The target is glucose 1-dehydrogenase from the Terrabacteria group.

Target sequence: MSVKYGLDGQVAVVTGAANGFGLAVATRLADESAKLVLVDRDEQALKAAAEKLGGLAVVADVSQESEVDGYVAAAVEAHGRIDLFFNNAGIEGRMAPMTELSVADFDRVWAVNARGVFMGLRAVLKVMKPQGSGVIVNTASMAAIKGAATFSPYIASKHAVLGLTKSAALEAAPYGIRVNCVAPGHIDTRMARDLTAQIDPADPDGVFRAVSESVPYGKRYGTAAEVANLVMWLLSDESEYVSGALHLIDGGLNAG

Starting minibinder sequence: GLRQRLNDLEFVLFVAFERGVNLVDDMEANGLEDDPDAKERLEGNMEATRQAIRQIAEVEAQM

In silico complex, binder last:
Amino acid sequence: MSVKYGLDGQVAVVTGAANGFGLAVATRLADESAKLVLVDRDEQALKAAAEKLGGLAVVADVSQESEVDGYVAAAVEAHGRIDLFFNNAGIEGRMAPMTELSVADFDRVWAVNARGVFMGLRAVLKVMKPQGSGVIVNTASMAAIKGAATFSPYIASKHAVLGLTKSAALEAAPYGIRVNCVAPGHIDTRMARDLTAQIDPADPDGVFRAVSESVPYGKRYGTAAEVANLVMWLLSDESEYVSGALHLIDGGLNAG
Amino acid sequence: GLRQRLNDLEFVLFVAFERGVNLVDDMEANGLEDDPDAKERLEGNMEATRQAIRQIAEVEAQM
């Protein structure tokens, strides 16, 4: 049974809400009777999520400035405020050595993972500043603090999310607003299991286990619910003095 | 040393797998399981994952 933080009646905007971490957090917020504004570009999945959880479904591509302004305007029109923001939408991009990537390959990832996060922060902070209150969590990654060959646009974009988190936290602090980001490790989802089965159809359990062998805490994946537990704590008053930081939830994967 | 190479490979594994999971999710959500470009991107991520697993095992055998 999940910890309750007393978030009933609070207005929460969640991007990337149709699946994954976004859906897990939205589910926890619904369990707390928050007023949900669910944002995703996948219209069918988003409407199914909104039907199940309650709330306002807003179809939006976060790489488009007018659509970001639109989902914030929709939240304000419906509820007059925004109390909580989970800024979670992201994409993977093309894998290749940097010398083989086009500027368009870079721009596509940047537009969603960096500019989309910036535009969401900007639009939501314009609402939260006159309120004198608000809590924001951005989805980063371990890619925000480490590099790897062939993933440069993704790595750069997640470093940008950490930078934006720090800058927004400092600017927002005088207005009673906190801004943090989360960096999940390996998370056990149906999609992770589908991927391992495609990697080696003869031994999907072996691949699944091989991926988790690097995780110090129990040599296991975390769960979407475990990630949501951290996000919910960060959105709550129990983390009042926590702002401007990257919060790893990775079973110790990054500690070595 | 071997410890640093292991740490580097584990991060490569993490990124390749994270992106592969997100791609499988996006392909299912948007009906792209048969799209040639999406399938090629997924195969690239799967091969990167297989290579990282093999290389980790090779490094660990030397430790």

All structures here are computed, and every verdict on binding is a prediction drawn from a modeled interface, not a measurement.

## Mutant 1: positions 23 and 49

Changing the binder's L to S at position 23 and T to G at position 49 gives a mutant that ranks worse than the starting design. In the parent sequence, L23 on the first helix rests against the target's E92, and T49 on the second helix meets the target's I199. The model cannot place the mutant on the target with any certainty, so there are no new contacts to read. Both changes remove nonpolar surface, and glycine tends to loosen a helix, but either change could be responsible. The starting design remains the parent sequence.

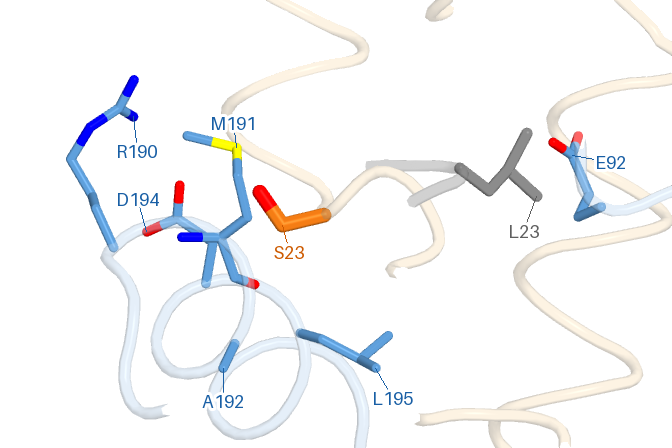
L to S at position 23, with the mutant overlaid on the parent's pose, showing the old side chain in gray, the new one in orange, and target residues including E92, M191 and L195 in blue. Throughout, dashed lines are the polar contacts of just the one model drawn; a bond that most other predictions lack is treated as absent in the text.

## Mutant 2: positions 22 and 46

With N to L at position 22 and M to K at position 46, the design is far more likely to bind, by the model. The binder's N22, on the first helix, has no consistent partner, whereas L22 settles against the target's I91, E92 and Y154. Leucine plausibly suits this spot because it can cover both an aliphatic side chain and an aromatic ring.

On the second helix, M46 lies against the target's L195, Q198 and I199. K46 gives up L195, keeps the other contacts and adds a hydrogen bond to Q198, a natural role for a long carbon chain with a polar tip. The gain belongs to the pair, and both changes are carried forward.

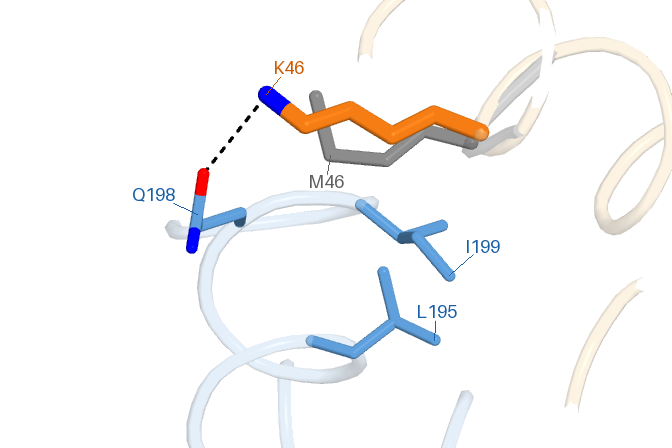
M to K at position 46, beside the target's L195, Q198 and I199.

## Mutant 3: position 19

A single change on the first helix, R to N at position 19, is predicted to strengthen binding greatly. The arginine donates hydrogen bonds to the backbone of the target's E92 and G93 and lies along E92, M95, F151 and Y154. Asparagine keeps the G93 bond and still touches E92, F151 and Y154, but loses M95 and the bond to E92. Elsewhere, the binder's V15 now reaches the target's Y154, and its D26 reaches E92.

The position itself makes fewer contacts, yet the design improves. One reading is that a smaller, neutral amide satisfies the loop backbone without crowding the site or burying a charge. This mutant becomes the parent sequence.

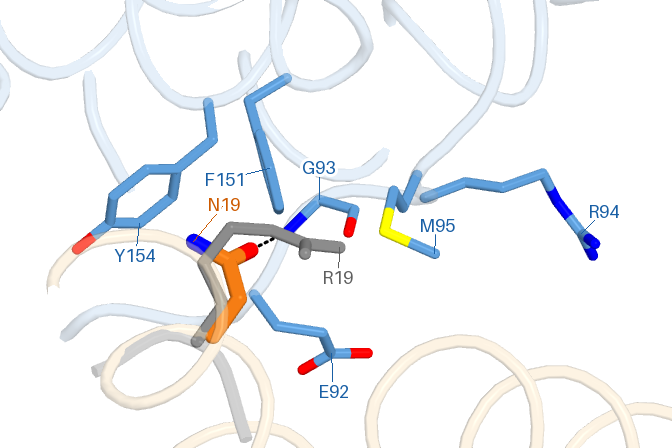
R to N at position 19, with the target's E92, G93, M95, F151 and Y154.

## Mutant 4: positions 24 and 45

Affinity is expected to rise with V to I at position 24 and N to L at position 45. On the first helix, the binder's V24 contacts the target's M191 and L195, and the slightly longer isoleucine also reaches D194. On the second helix, N45 only grazes the target's M95, while L45 sits against both M95 and F151.

Each change adds carbon beside nonpolar target side chains, which probably accounts for the gain, although their shares cannot be separated. Both are kept in the parent sequence.

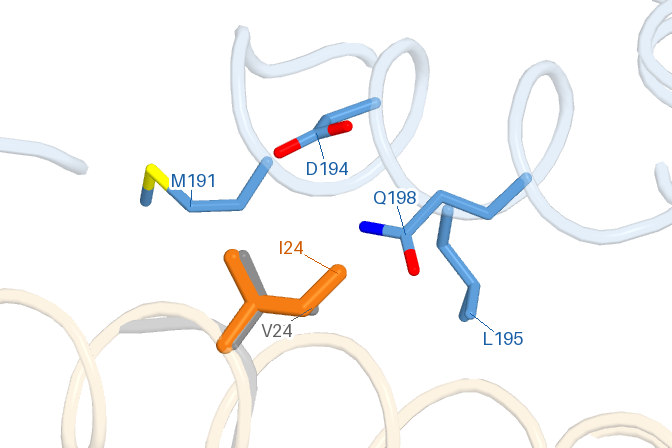
V to I at position 24, near the target's M191, D194, L195 and Q198.

## Mutant 5: position 50

The mutant with R to K at position 50 ranks about level with the parent sequence. From the second helix, the binder's R50 leans on the target's I199 and hydrogen bonds to its backbone. Lysine preserves the contact and the positive charge but drops the bond, which therefore seems to contribute little. R50 stays.

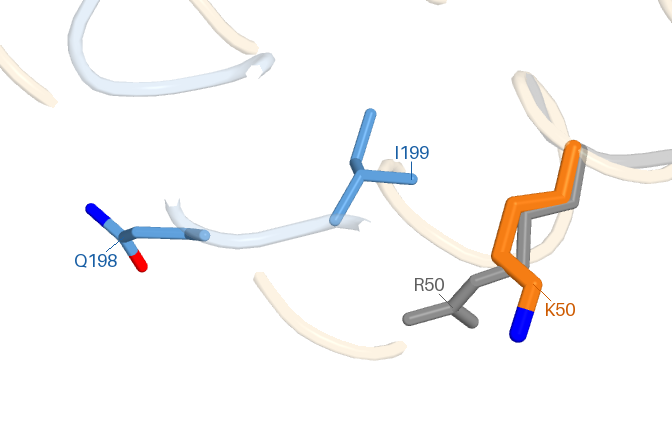
R to K at position 50, next to the target's Q198 and I199.

## Mutant 6: positions 18 and 46

Combining E to A at position 18 with K to R at position 46 is predicted to weaken binding. The binder's E18, on the first helix, hydrogen bonds to the target's S141 and Y154 and lies against the tyrosine. Alanine can neither reach nor accept bonds from these hydroxyl groups, and it makes no lasting contact.

R46 still touches the target's Q198 and I199, but trades the hydrogen bond to Q198 for bonds to the backbone of D194 and L195. The binder's R50 also loses its bond to I199, though mutant 5 suggests that this costs little. Removing the glutamate is the likelier cause, but the arginine is not ruled out. Neither change is kept.

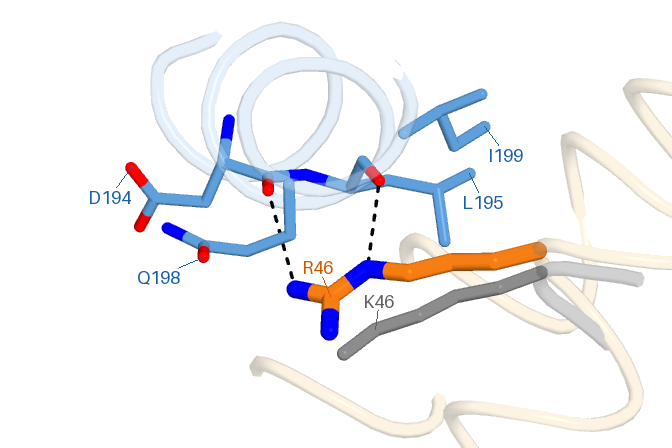
K to R at position 46, with the target's D194, L195, Q198 and I199.

## Mutant 7: positions 13 and 44

Next come L to F at position 13 and G to L at position 44, which leave the design less likely to bind, by the model. On the first helix, F13 meets the target's V211 just as L13 does. On the second, L44 only brushes the target's M95, like the glycine before it. The binder's F17 picks up a contact with the target's I199.

These contacts do not explain the decline, though they show that neither larger side chain finds a new partner. The parent sequence is unchanged.

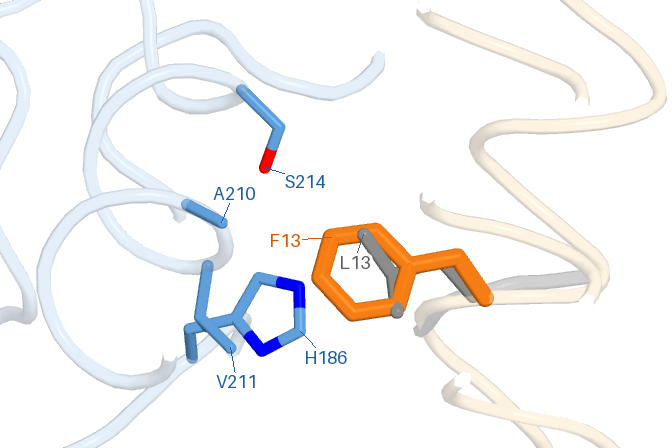
L to F at position 13, among the target's H186, A210, V211 and S214.

## Mutant 8: position 28

Little change in affinity is expected from E to N at position 28. The binder's E28, on the first helix, forms a salt bridge with the target's R190 but also sits near the negatively charged D194. Asparagine engages neither. Losing an attraction and a repulsion together may roughly cancel, or both may be weak to begin with. E28 is retained.

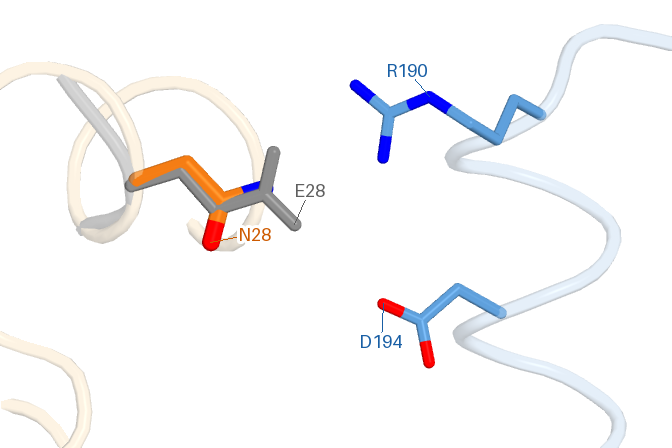
E to N at position 28, facing the target's R190 and D194.

## Mutant 9: position 12

With V to M at position 12, the design is about as likely to bind as the parent sequence, by the model. The binder's V12, on the first helix, only skims the target's A148. The longer methionine reaches F151, and the neighboring binder residue F11 gains a contact with the target's I155. The added contact brings no clear benefit, perhaps because binder residues 15, 19 and 45 already cover F151. The change is not carried forward.

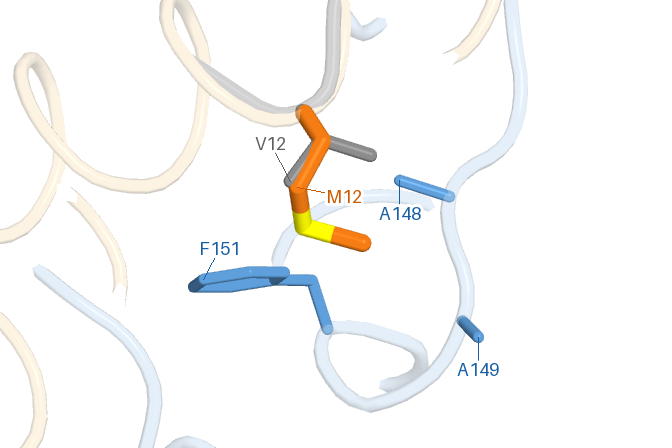
V to M at position 12, near the target's A148, A149 and F151.

## Mutant 10: positions 17 and 41

Together, F to T at position 17 and R to F at position 41 leave predicted binding about where it was. The binder's F17, on the first helix, fills a largely nonpolar pocket formed by the target's H186, A192, L195, T196, V211 and Y221. Threonine reaches only L195.

On the second helix, the binder's R41 forms a salt bridge with the target's E92, but it also lies against R94 and near R108, both positive like itself. F41 removes the bridge and the repulsion, and rests on E92, G93 and R94. A gain here could be hiding a loss in the pocket, or neither position may be very sensitive. The parent sequence keeps both original residues.

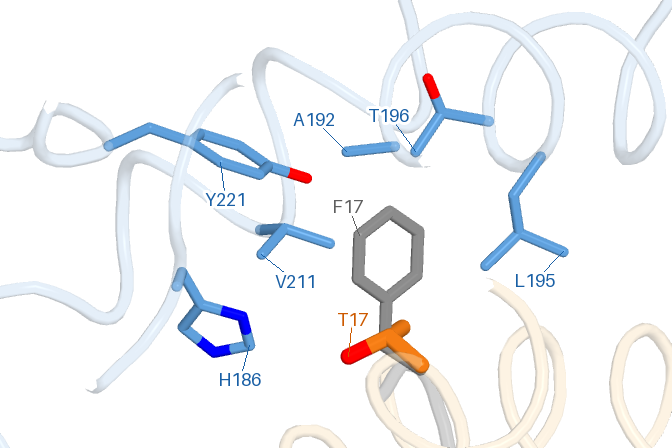
F to T at position 17, with the target's H186, A192, L195, T196, V211 and Y221.

## Mutant 11: position 10

Reversing a charge on the first helix, with E to K at position 10, makes no real difference to the ranking. The binder's E10 touches the target's S214. Lysine keeps that contact and extends to L253, while the binder's N7 comes against the target's G256. Neither E10 nor K10 forms a salt bridge with the target, which may be why the sign of the charge matters so little. E10 remains.

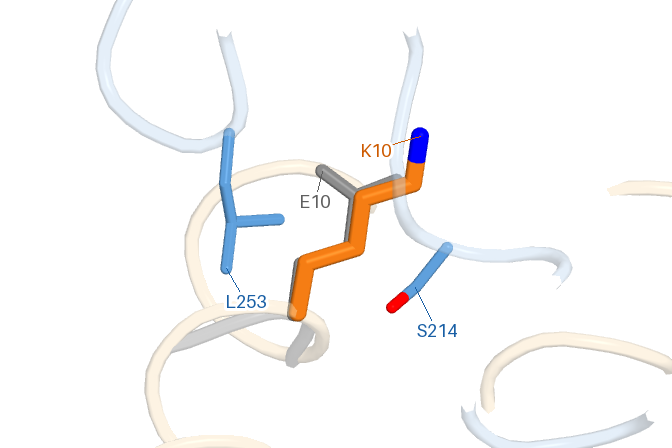
E to K at position 10, beside the target's S214 and L253.

## Mutant 12: positions 10 and 17

Pairing E to R at position 10 with F to I at position 17 is expected to leave affinity much the same. Like lysine, R10 contacts the target's S214 and L253. I17 holds on to the target's H186, L195 and V211 but no longer reaches A192, T196 or Y221.

Since a positive charge at position 10 is neutral in mutant 11, this result suggests that the pocket tolerates a smaller hydrophobic residue. The many neighbors of F17 may overstate the need for its ring. Neither change is adopted.

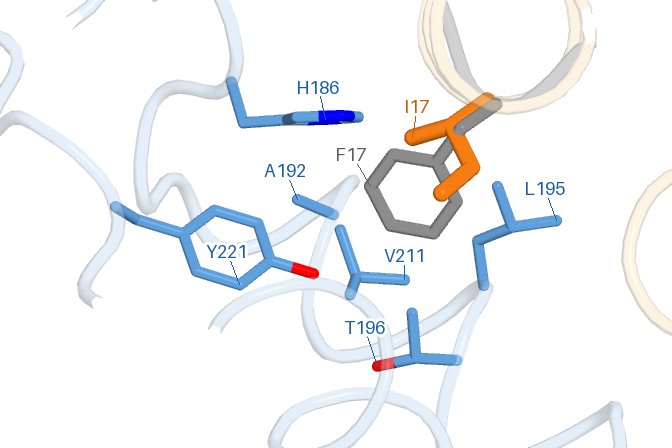
F to I at position 17, surrounded by the target's H186, A192, L195, T196, V211 and Y221.

## Mutant 13: positions 46 and 49

The mutant carrying K to T at position 46 and T to L at position 49 ranks far worse than the parent sequence. These binder residues sit about a turn apart on the second helix. In the parent, both touch the target's I199, and K46 also contacts and hydrogen bonds to Q198.

The model finds no reliable binding arrangement for the mutant, so any explanation is tentative. Threonine is probably too short to stand in for lysine at Q198, and leucine may fit poorly where T49 sits. Both changes are dropped.

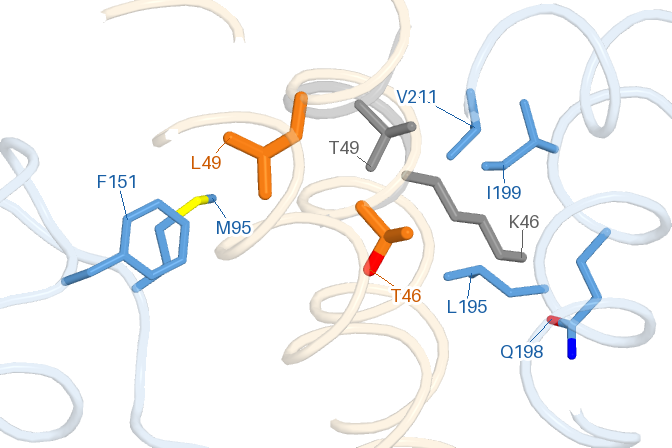
K to T at position 46 and T to L at position 49, with the mutant overlaid on the parent's pose near the target's L195, Q198 and I199.

## Mutant 14: positions 10 and 19

Binding is predicted to hold roughly steady with E to Y at position 10 and N to Q at position 19. Tyrosine adds the target's L253 to the existing S214 contact, as lysine and arginine do. Q19 reproduces the asparagine's contacts with the target's E92, F151 and Y154, along with its hydrogen bond to the G93 backbone, although the binder's V15 loses touch with Y154.

Either neutral amide appears to serve at position 19, which fits the idea that arginine's size or charge is the drawback there. The parent sequence stands.

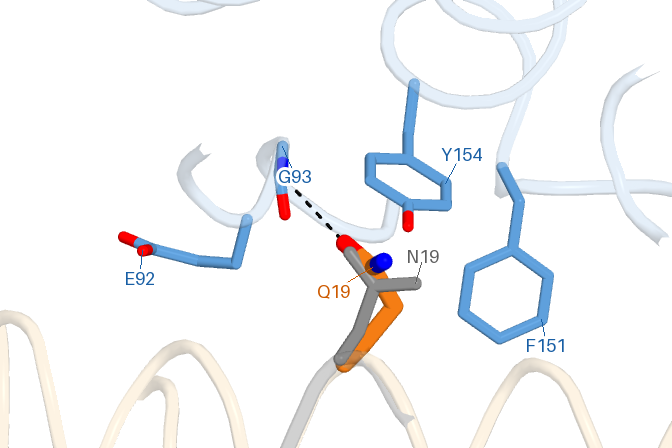
N to Q at position 19, with the target's E92, G93, F151 and Y154.

## Mutant 15: positions 14 and 49

Changing F to K at position 14 and T to I at position 49 yields a mutant that ranks about even with the parent sequence. The binder's F14, on the first helix, lies against the target's M142, G185, H186 and L253. Lysine keeps all of these contacts and adds a hydrogen bond to the backbone of P184, so its carbon chain may substitute for the ring while its tip finds a polar partner.

I49 keeps the contact with the target's I199 and adds L195. Extra bulk at position 49 is thus acceptable, at least in this pairing, and size alone is an unlikely explanation for mutant 13. Isoleucine shares threonine's branching close to the backbone, which leucine and glycine lack, but no mutant tests this position alone. Neither change is retained.

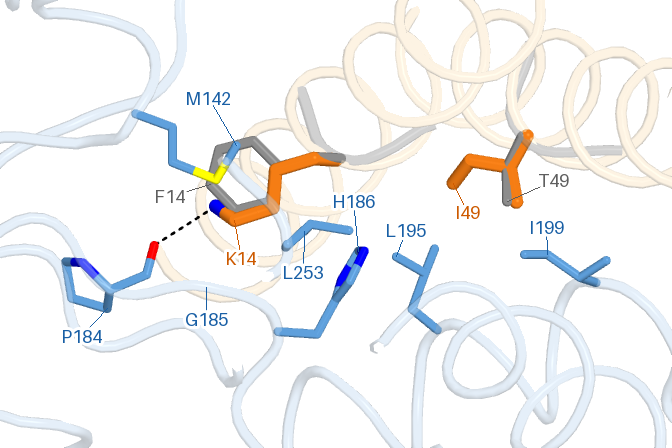
F to K at position 14 and T to I at position 49, with the target's M142, P184, G185, H186, L195, I199 and L253.

## The resulting design

The best design overall is mutant 4, which ranks far better than the start and has a confidently modeled interface. It carries R to N at position 19, N to L at position 22, V to I at position 24, N to L at position 45 and M to K at position 46.

Final sequence: GLRQRLNDLEFVLFVAFENGVLLIDDMEANGLEDDPDAKERLEGLKEATRQAIRQIAEVEAQM

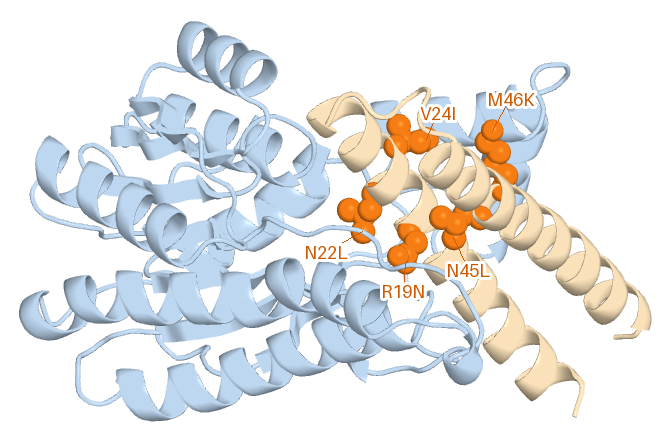
The whole final complex, with the target in pale blue, the binder in pale orange, and the side chains that differ from the start as orange spheres.

## What the predictions favor

The binder's first helix carries most of the interface, and the predictions favor particular chemistry around the target's Y154 and its loop from I91 to M95. Position 19 does best with a neutral amide, N or Q, that bonds to the G93 backbone. Replacing arginine there is the only gain traced to a single change. Position 18 is best left as a glutamate able to bond to S141 and Y154.

Aliphatic side chains are favored at binder position 22 against the target's I91 and Y154, at 24 against M191 and L195, and at 45 against M95 and F151. On the second helix, the predictions favor lysine at 46, reaching the target's Q198, and threonine or isoleucine at 49, beside I199. The evidence for all of these comes from paired changes.

Binder positions 11, 14 and 17 cover much of the remaining surface, and phenylalanine is a reasonable default at each. F11 is untested, while K at 14 and I or T at 17 are tolerated alongside other changes. The substitutions tried at 10, 12, 28 and 50 make little predicted difference, even when they add contacts or remove a polar bond.

The combinations to avoid are S23 with G49, A18 with R46, F13 with L44, and above all T46 with L49. Each ranks below its parent sequence, though the blame cannot be assigned to one member of the pair.